Researcher: The target is pyridoxamine 5'-phosphate oxidase from Nocardioides.

Target sequence: MSIPVDVADLPAAVAGFEQAFLLTTPRNGERAGRVKAVSVAPVVEGGRVRLPGPGRGTVLNVQDNPEATLLFAPTDPAAHSLLVDGRAEVDGDDVVLVATSAVLHRSHA

Starting minibinder: MSKKEMILQLMILLKDIILDRGLLSGVPASEIESVTLTPIIPPADAADDPDADDADNSVTFNVKIKLKKN

The predicted pose of the binder on its target:
């Protein structure tokens, strides 16, 4: 079950999570059809989320396909994950996710 | 958390998210019958691999989607 979260509420929504992964999906070349997950320490800046130094593979994926998802994983597997979808921008070695939507997602165990 | 634990956690979470929402798959969730995630293990000596510099805190998956039949 998914519960919509207003992007404006992201600072409060992320506060309960201890782990986040940036998910990127290249569209072109031999890497197409893959999902790369990298553990990140997000810095929420309003509707933007800064992801310091996620690595060259992630930067290349973002340059190829700027659509990305930030997954906040719960410590209790029965709890909700937070999924933040957006468009990613490269800023030097960092990635900045401009959030477009967010949901709390509960896995059915 | 060890990398093995991270990979296992991600396989569970991503499979469920793709089945429920389609997440980055390019396919609507309603058309998906099953999802298989296969972690890609980079060779230890792949100096050119852009994924080598963050291998400790990342994983890439091949994603295989089986679609529902009409």
């Amino acid at each position: 079950m998914s519960i919509p979260v207003d992007v404006a509420d992201l600072p409060a929504a992320v506060a309960g999570f201890e782990q986040a992964f940036l998910l990127t999906t290249p569209r072109n070349g031999e890497r197409a059809g893959r999902v790369k997950a990298v553990s990140v320490a997000p810095v929420v800046e309003g509707g933007r989320v800064r992801l310091p130094g996620p690595g060259r593979g992630t930067v290349l994926n973002v340059q190829d396909n700027p659509e990305a998802t930030l997954l906040f994983a719960p410590t209790d597997p029965a709890a909700h994950s937070l999924l933040v979808d957006g468009r990613a921008e490269v800023d030097g070695d960092d990635v900045v996710l401009v959030a477009t939507s967010a949901v709390l997602h509960r896995s059915h165990a | 958390m060890s990398k093995k634990e991270m990979i296992l956690q991600l396989m569970i979470l991503l499979k469920d998210i793709i089945l429920d929402r389609g997440l980055l798959s390019g396919v609507p969730a309603s058309e998906i019958e099953s999802v298989t995630l296969t972690p890609i293990i980079p060779p230890a000596d792949a100096a050119d691999d852009p994924d080598a510099d963050d291998a400790d805190n990342s994983v890439t998956f091949n994603v295989k989607i089986k679609l529902k039949k009409n």

Modeller: Every structure and change in binding discussed here is a computed prediction, not a measurement.

Researcher: Round one makes the binder edits L23F, P50A and F61Q. L23 rests on target T69, P50 meets target R56, G57 and L60, and F61 pairs its backbone with target V35. What's the predicted binding verdict?

Modeller: Unfavorable: much weaker binding, so the starting design remains our baseline. F23 moves to target V35, A50 only grazes its partners, and Q61 keeps the backbone bond. Losing the proline's packing or the aromatic ring at 61 could be responsible.

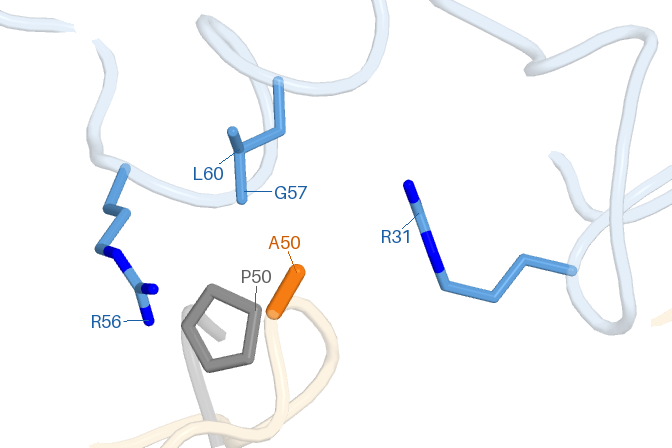
P50A beside target R31, R56, G57 and L60, with the old side chain gray, the new one orange and target residues blue. In every panel, a dashed line is a polar contact in that particular model; some don't hold up in repeat predictions, and the text doesn't count them.

Researcher: Next come M6I, Q9I and F61E. M6 touches target F21, Q9 brushes the surrounding patch, and F61 bonds to target V35. True or false: predicted binding is worse than the baseline's.

Modeller: True, far worse. I6 touches target Q19 and F21, and I9 stays peripheral, but E61 loses the backbone bond and the binder shifts. A charge beside nonpolar V35 may disturb the strand pairing.

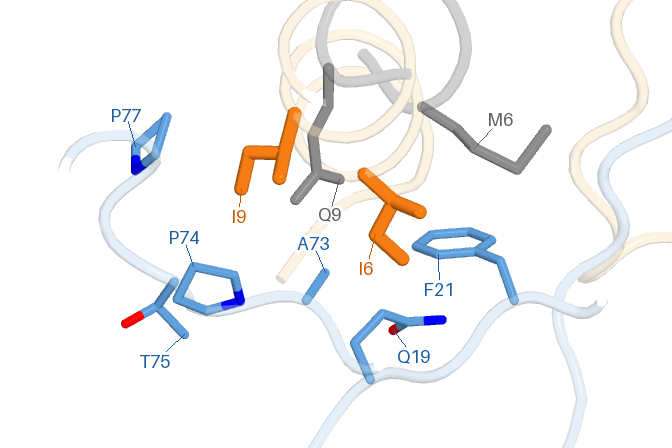
Q9I and M6I near target Q19, F21, A73 and P74.

Researcher: Describe the change in predicted affinity from L10A, D16P and D54E. L10 lies against target F21 and A37, D16 hydrogen-bonds to target H105 and S107, and D54 forms a salt bridge with target K36.

Modeller: Predicted affinity falls. A10 loses contact and P16 loses both hydrogen bonds, although E54 keeps the bridge and adds a bond to target G57. Alanine is probably too short, and proline may distort the first helix.

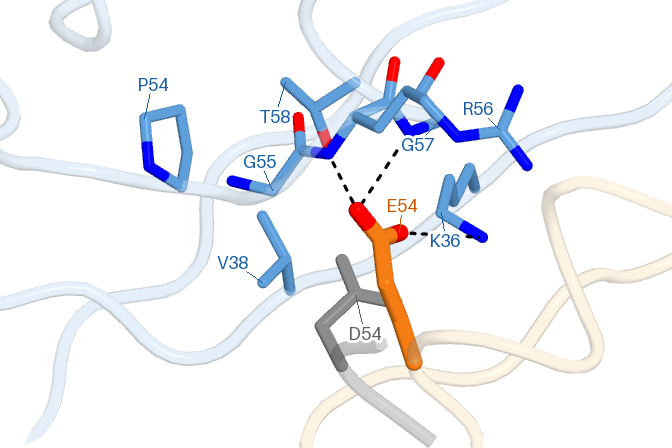
D54E among target K36, G55 and G57.

Researcher: I40 and T60 both lean on target R34, next to F61's bond with target V35. Is the I40D, T60D and F61E variant predicted to be a poorer binder than the baseline?

Modeller: Yes, much poorer. No reliable bound arrangement emerges, so there are no contacts to interpret. Clustered negative charges may destabilize the binder's pairing strand, despite the target arginine nearby.

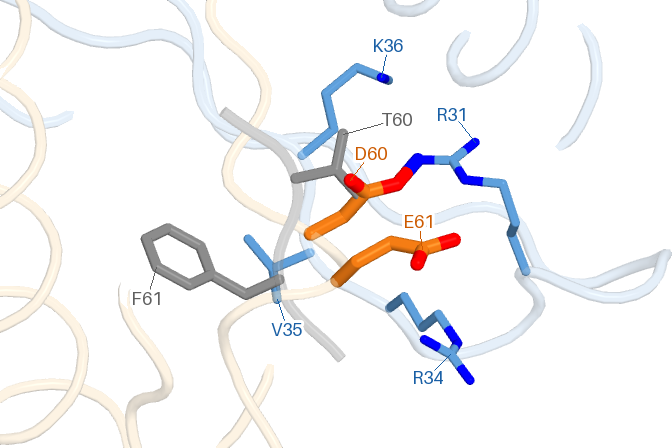
T60D and F61E with target R31, R34, V35 and K36.

Researcher: I need predicted binding at least as good as the baseline's. Do L23K and A47P clear that bar? Both lie in loops, L23 against target T69 and A47 without a steady partner.

Modeller: Yes, they surpass it and become the baseline. K23 just reaches target D85, and P47 skims target R56. Charge attraction or a stiffer loop might help, but such light contacts don't settle it.

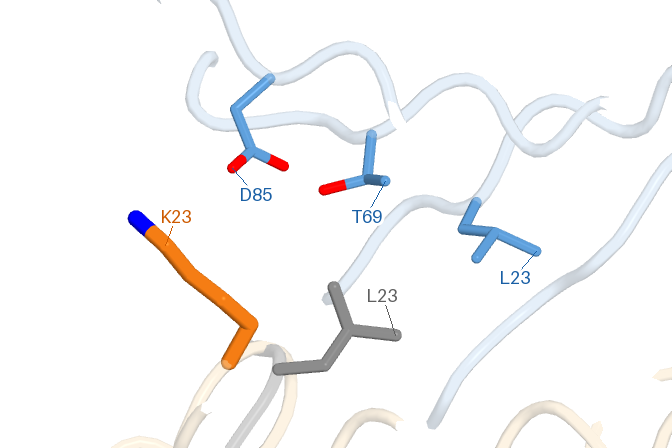
Binder edit L23K near target L23, T69 and D85.

Researcher: What's the computed verdict on G26F and D48L? G26 has no steady contact, and D48 grazes target R56.

Modeller: Unfavorable: weaker predicted binding. F26 finds target R27, but L48 contacts nothing, and binder P50 loses its hold on target R56 and G57. The new packing may not repay that disturbance to the second helix.

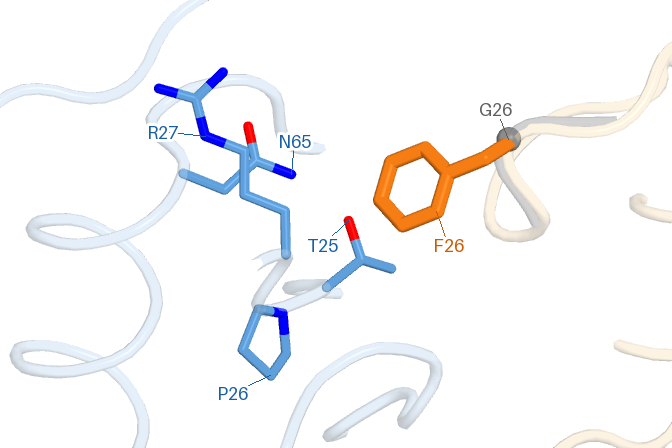
G26F beside target T25, P26, R27 and N65.

Researcher: Now K23L, S25D and D51E. K23 is near target D85, S25 is free, and D51 bridges to target R31 and K36. True or false: this variant is expected to bind less well.

Modeller: False; it is expected to bind about as well, and the baseline stays. Binder L23 meets target L23 and V35, while D25 pairs with target R27 but approaches the like-charged E67. E51 loses both bridges despite keeping its charge. Gains and losses may cancel.

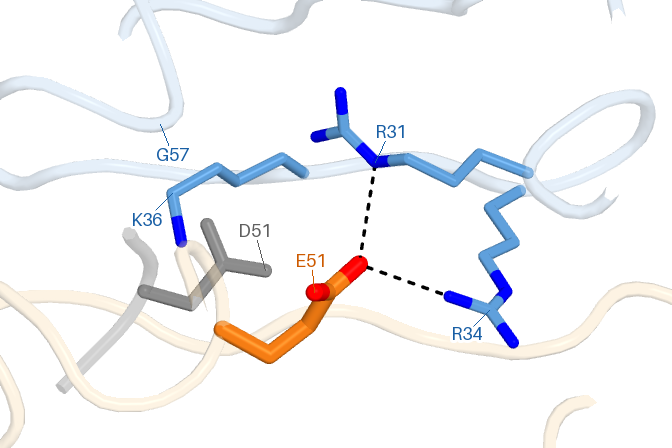
D51E among target R31, R34, K36 and G57.

Researcher: How does predicted affinity respond to D53S and F61Y? D53 has a salt bridge to target R56, and F61 its backbone bond to target V35.

Modeller: It holds steady, so neither edit is kept. S53 gives up the bridge, and Y61 preserves the bond. That suggests the bridge is dispensable and another aromatic residue suits position 61.

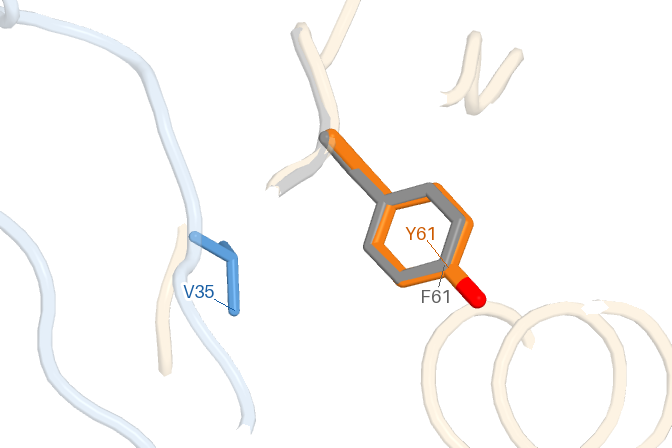
F61Y next to target V35.

Researcher: I17 nestles against target L71 and L83, and V59 pairs its backbone with target A37. Do I17L and V59T make a poorer binder in the predictions?

Modeller: Yes, a poorer one. L17 keeps only L83, T59 retains the pairing, and binder D16 loses its hydrogen bond to target S107. Side-chain shape may matter on this hydrophobic patch, though threonine's polarity could also contribute.

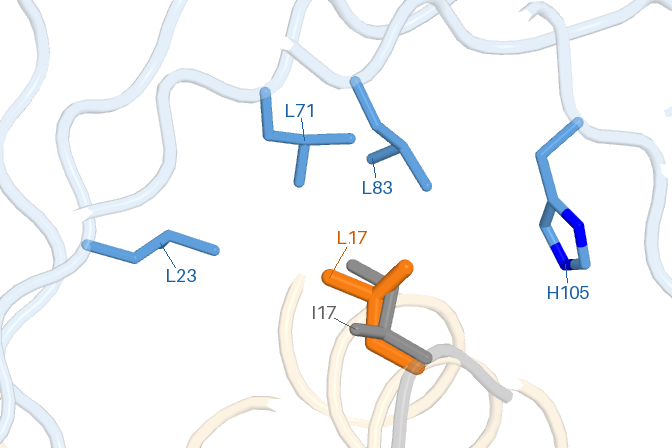
I17L against target L23, L71, L83 and H105.

Researcher: Do L13W and D20E at least equal the baseline's predicted binding? L13 touches target L71, and D20 touches target H105.

Modeller: Yes, they match it without replacing it. W13 spreads across target F21, L71, A73 and P74, and E20 stays on H105. Binder D51 loses its bridge to target R31 and V63 its bond to target G33, perhaps offsetting the broader packing.

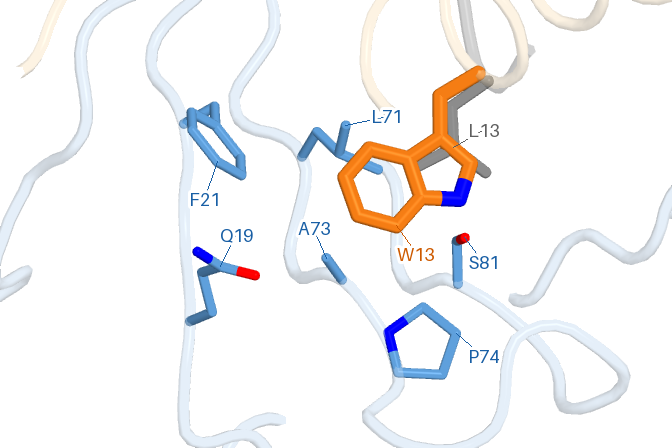
L13W over target F21, L71, A73 and P74.

Researcher: What's the modelled verdict on L10Y and K23T? L10 sits on target F21 and A37, and K23 brushes target D85.

Modeller: Indifferent: no real change in predicted binding, so the baseline stands. Y10 contacts target F21 and A73 and hydrogen-bonds to the backbone of P74, while T23 meets target T69. Binder I7 replaces M6 on target F21, so packing seems mostly redistributed.

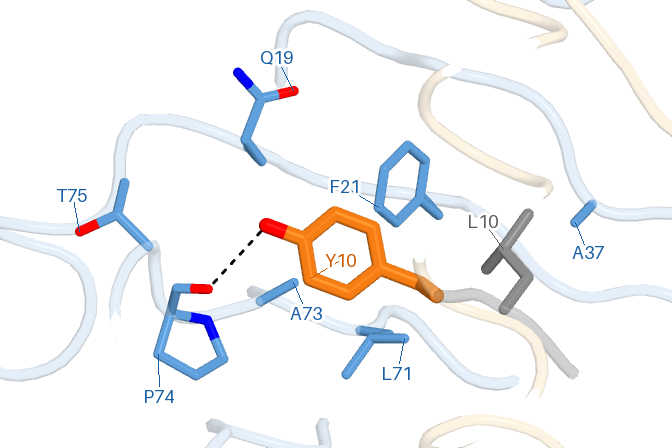
L10Y near target F21, A37, A73 and P74.

Researcher: Consider M6E, L24D and D51Y. M6 covers target F21, L24 covers target L23 and T25, and D51 bridges to target R31 and K36. True or false: predicted binding weakens.

Modeller: True, by a wide margin. E6 trades F21 for a hydrogen bond to target Q19, D24 loses contact, and Y51 rests on target R31 and L60 without salt bridges. Putting charges on nonpolar patches while removing one from a basic patch probably mismatches both.

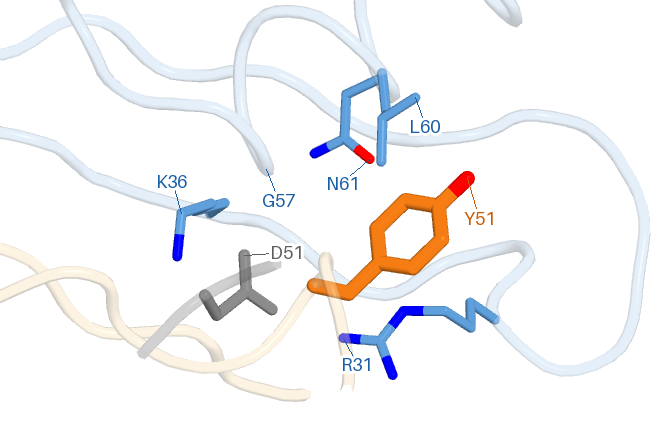
D51Y beside target R31, K36 and L60.

Researcher: Describe the predicted affinity with D16S, P42Y and T60V. D16 hydrogen-bonds to target S107, P42 has no steady partner, and T60 lies against target R34.

Modeller: Predicted affinity rises, and all three edits join the baseline. S16 bonds to target H105 while still touching S107, Y42 grazes target R34, and V60 contacts both R34 and K36. Valine favors strands and may suit those side chains' nonpolar stems, but no single edit can take the credit.

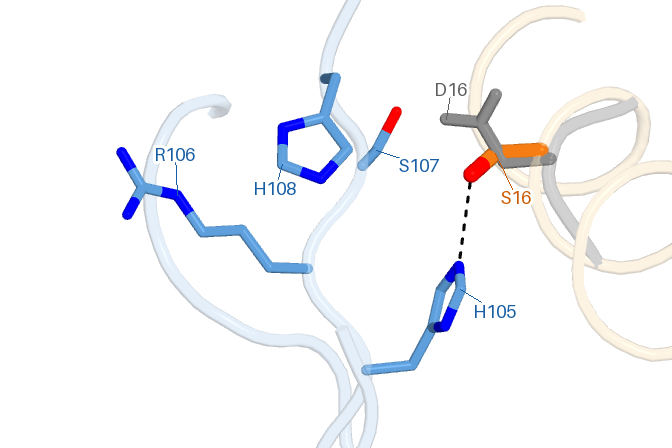
D16S alongside target H105, R106, S107 and H108.

Researcher: Is the variant with S30E, D53E and N62D expected to bind more poorly? S30 is free, D53 now only skims target R56, and N62 hydrogen-bonds to target R34.

Modeller: No, it is predicted to be equivalent, and isn't kept. E30 stays free and E53 bridges to R56, but D62 loses its hydrogen bond, as does binder P50 with target G57. These changes plausibly balance.

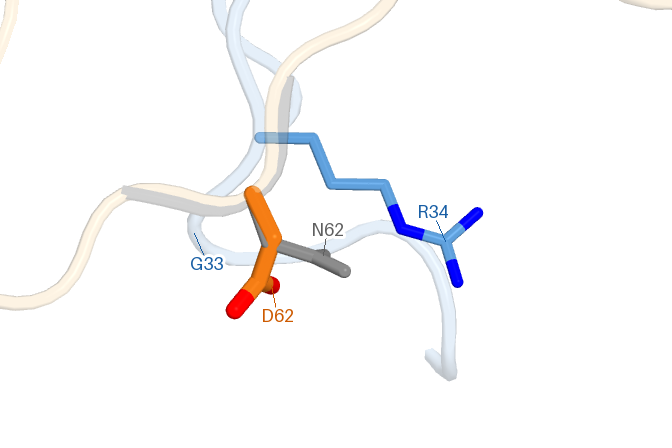
N62D near target G33 and R34.

Researcher: M6 touches target F21, D51 bridges to target R31 and K36, and N57 bonds to target S39 through backbone and side chain. Do M6L, D51P and N57H meet the baseline's predicted standard?

Modeller: No, they fall far short. L6 keeps F21, but H57 retains only the backbone bond, P51 loses contact, and binder P50 lets go of target G57 and L60. Losing the aspartate and disrupting its helix is a likely cause.

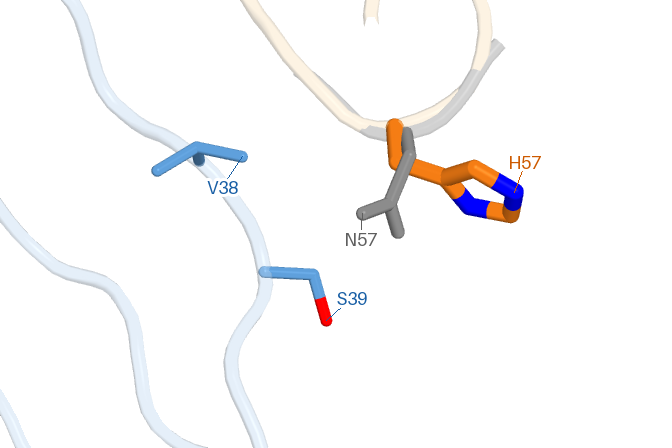
N57H beside target V38 and S39.

Researcher: What's the predicted verdict on M11S, D53E and K69P? Neither M11 nor K69 has a steady contact, and D53 brushes target R56.

Modeller: Favorable: stronger predicted binding, so these edits are kept. E53 bridges to R56, S11 and P69 stay free, and binder P50 loses its bond to target G57. D53E made the same trade earlier without a net gain, so the contacts don't explain the difference; the accompanying edits may matter.

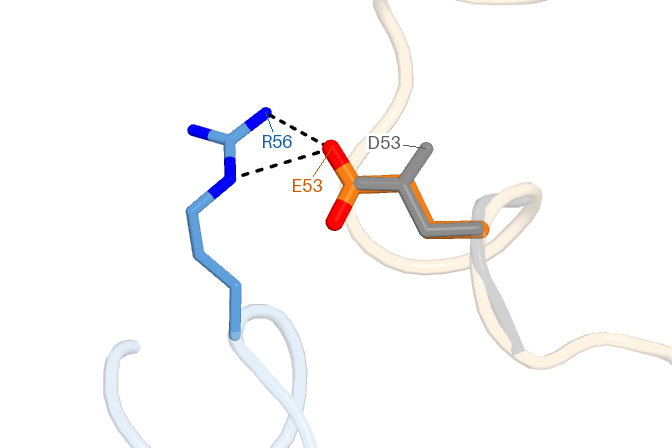
D53E with target R56.

Researcher: Which design is best overall?

Modeller: That one, carrying M11S, D16S, L23K, P42Y, A47P, D53E, T60V and K69P. It is predicted to bind far better than the start, with a confidently modelled interface.

Its sequence: MSKKEMILQLSILLKSIILDRGKLSGVPASEIESVTLTPIIYPADAPDDPDAEDADNSVVFNVKIKLKPN

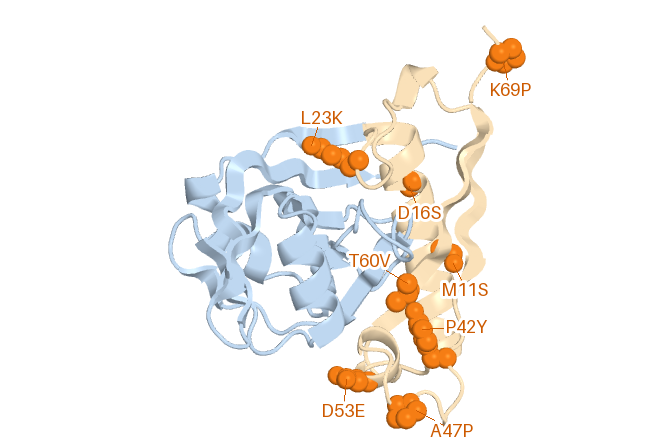
The whole final complex, with the target pale blue, the binder pale orange and side chains that differ from the start as orange spheres.

Researcher: What does this target want from a binder?

Modeller: The predictions favor three features, though edits always come in groups, so individual roles are inferred. One is a hydrophobic face: binder M6, L10, L13, L14, I17 and L24 cover target F21, A37, L71, L23 and L83. Aromatics at 10 or 13 appear tolerated without clear gain. At the polar rim, binder S16 bonds to target H105, and R21 and K23 pair with target D85.

Another is backbone pairing from binder 57 to 63 along target S39, A37, V35 and G33. The favored design has asparagine at 57, valines at 59, 60 and 63, and an aromatic at 61.

The third is an acidic second helix, with binder D51 and D54 facing target K36, D51 also reaching R31, E53 meeting R56, and P50 resting on R56 and L60.

The predictions favor avoiding glutamate or glutamine at 61, tyrosine or proline at 51, acids at 6 and 24, alanine at 10 or 50, and proline at 16. They favor preserving these three features over adding contacts at their expense.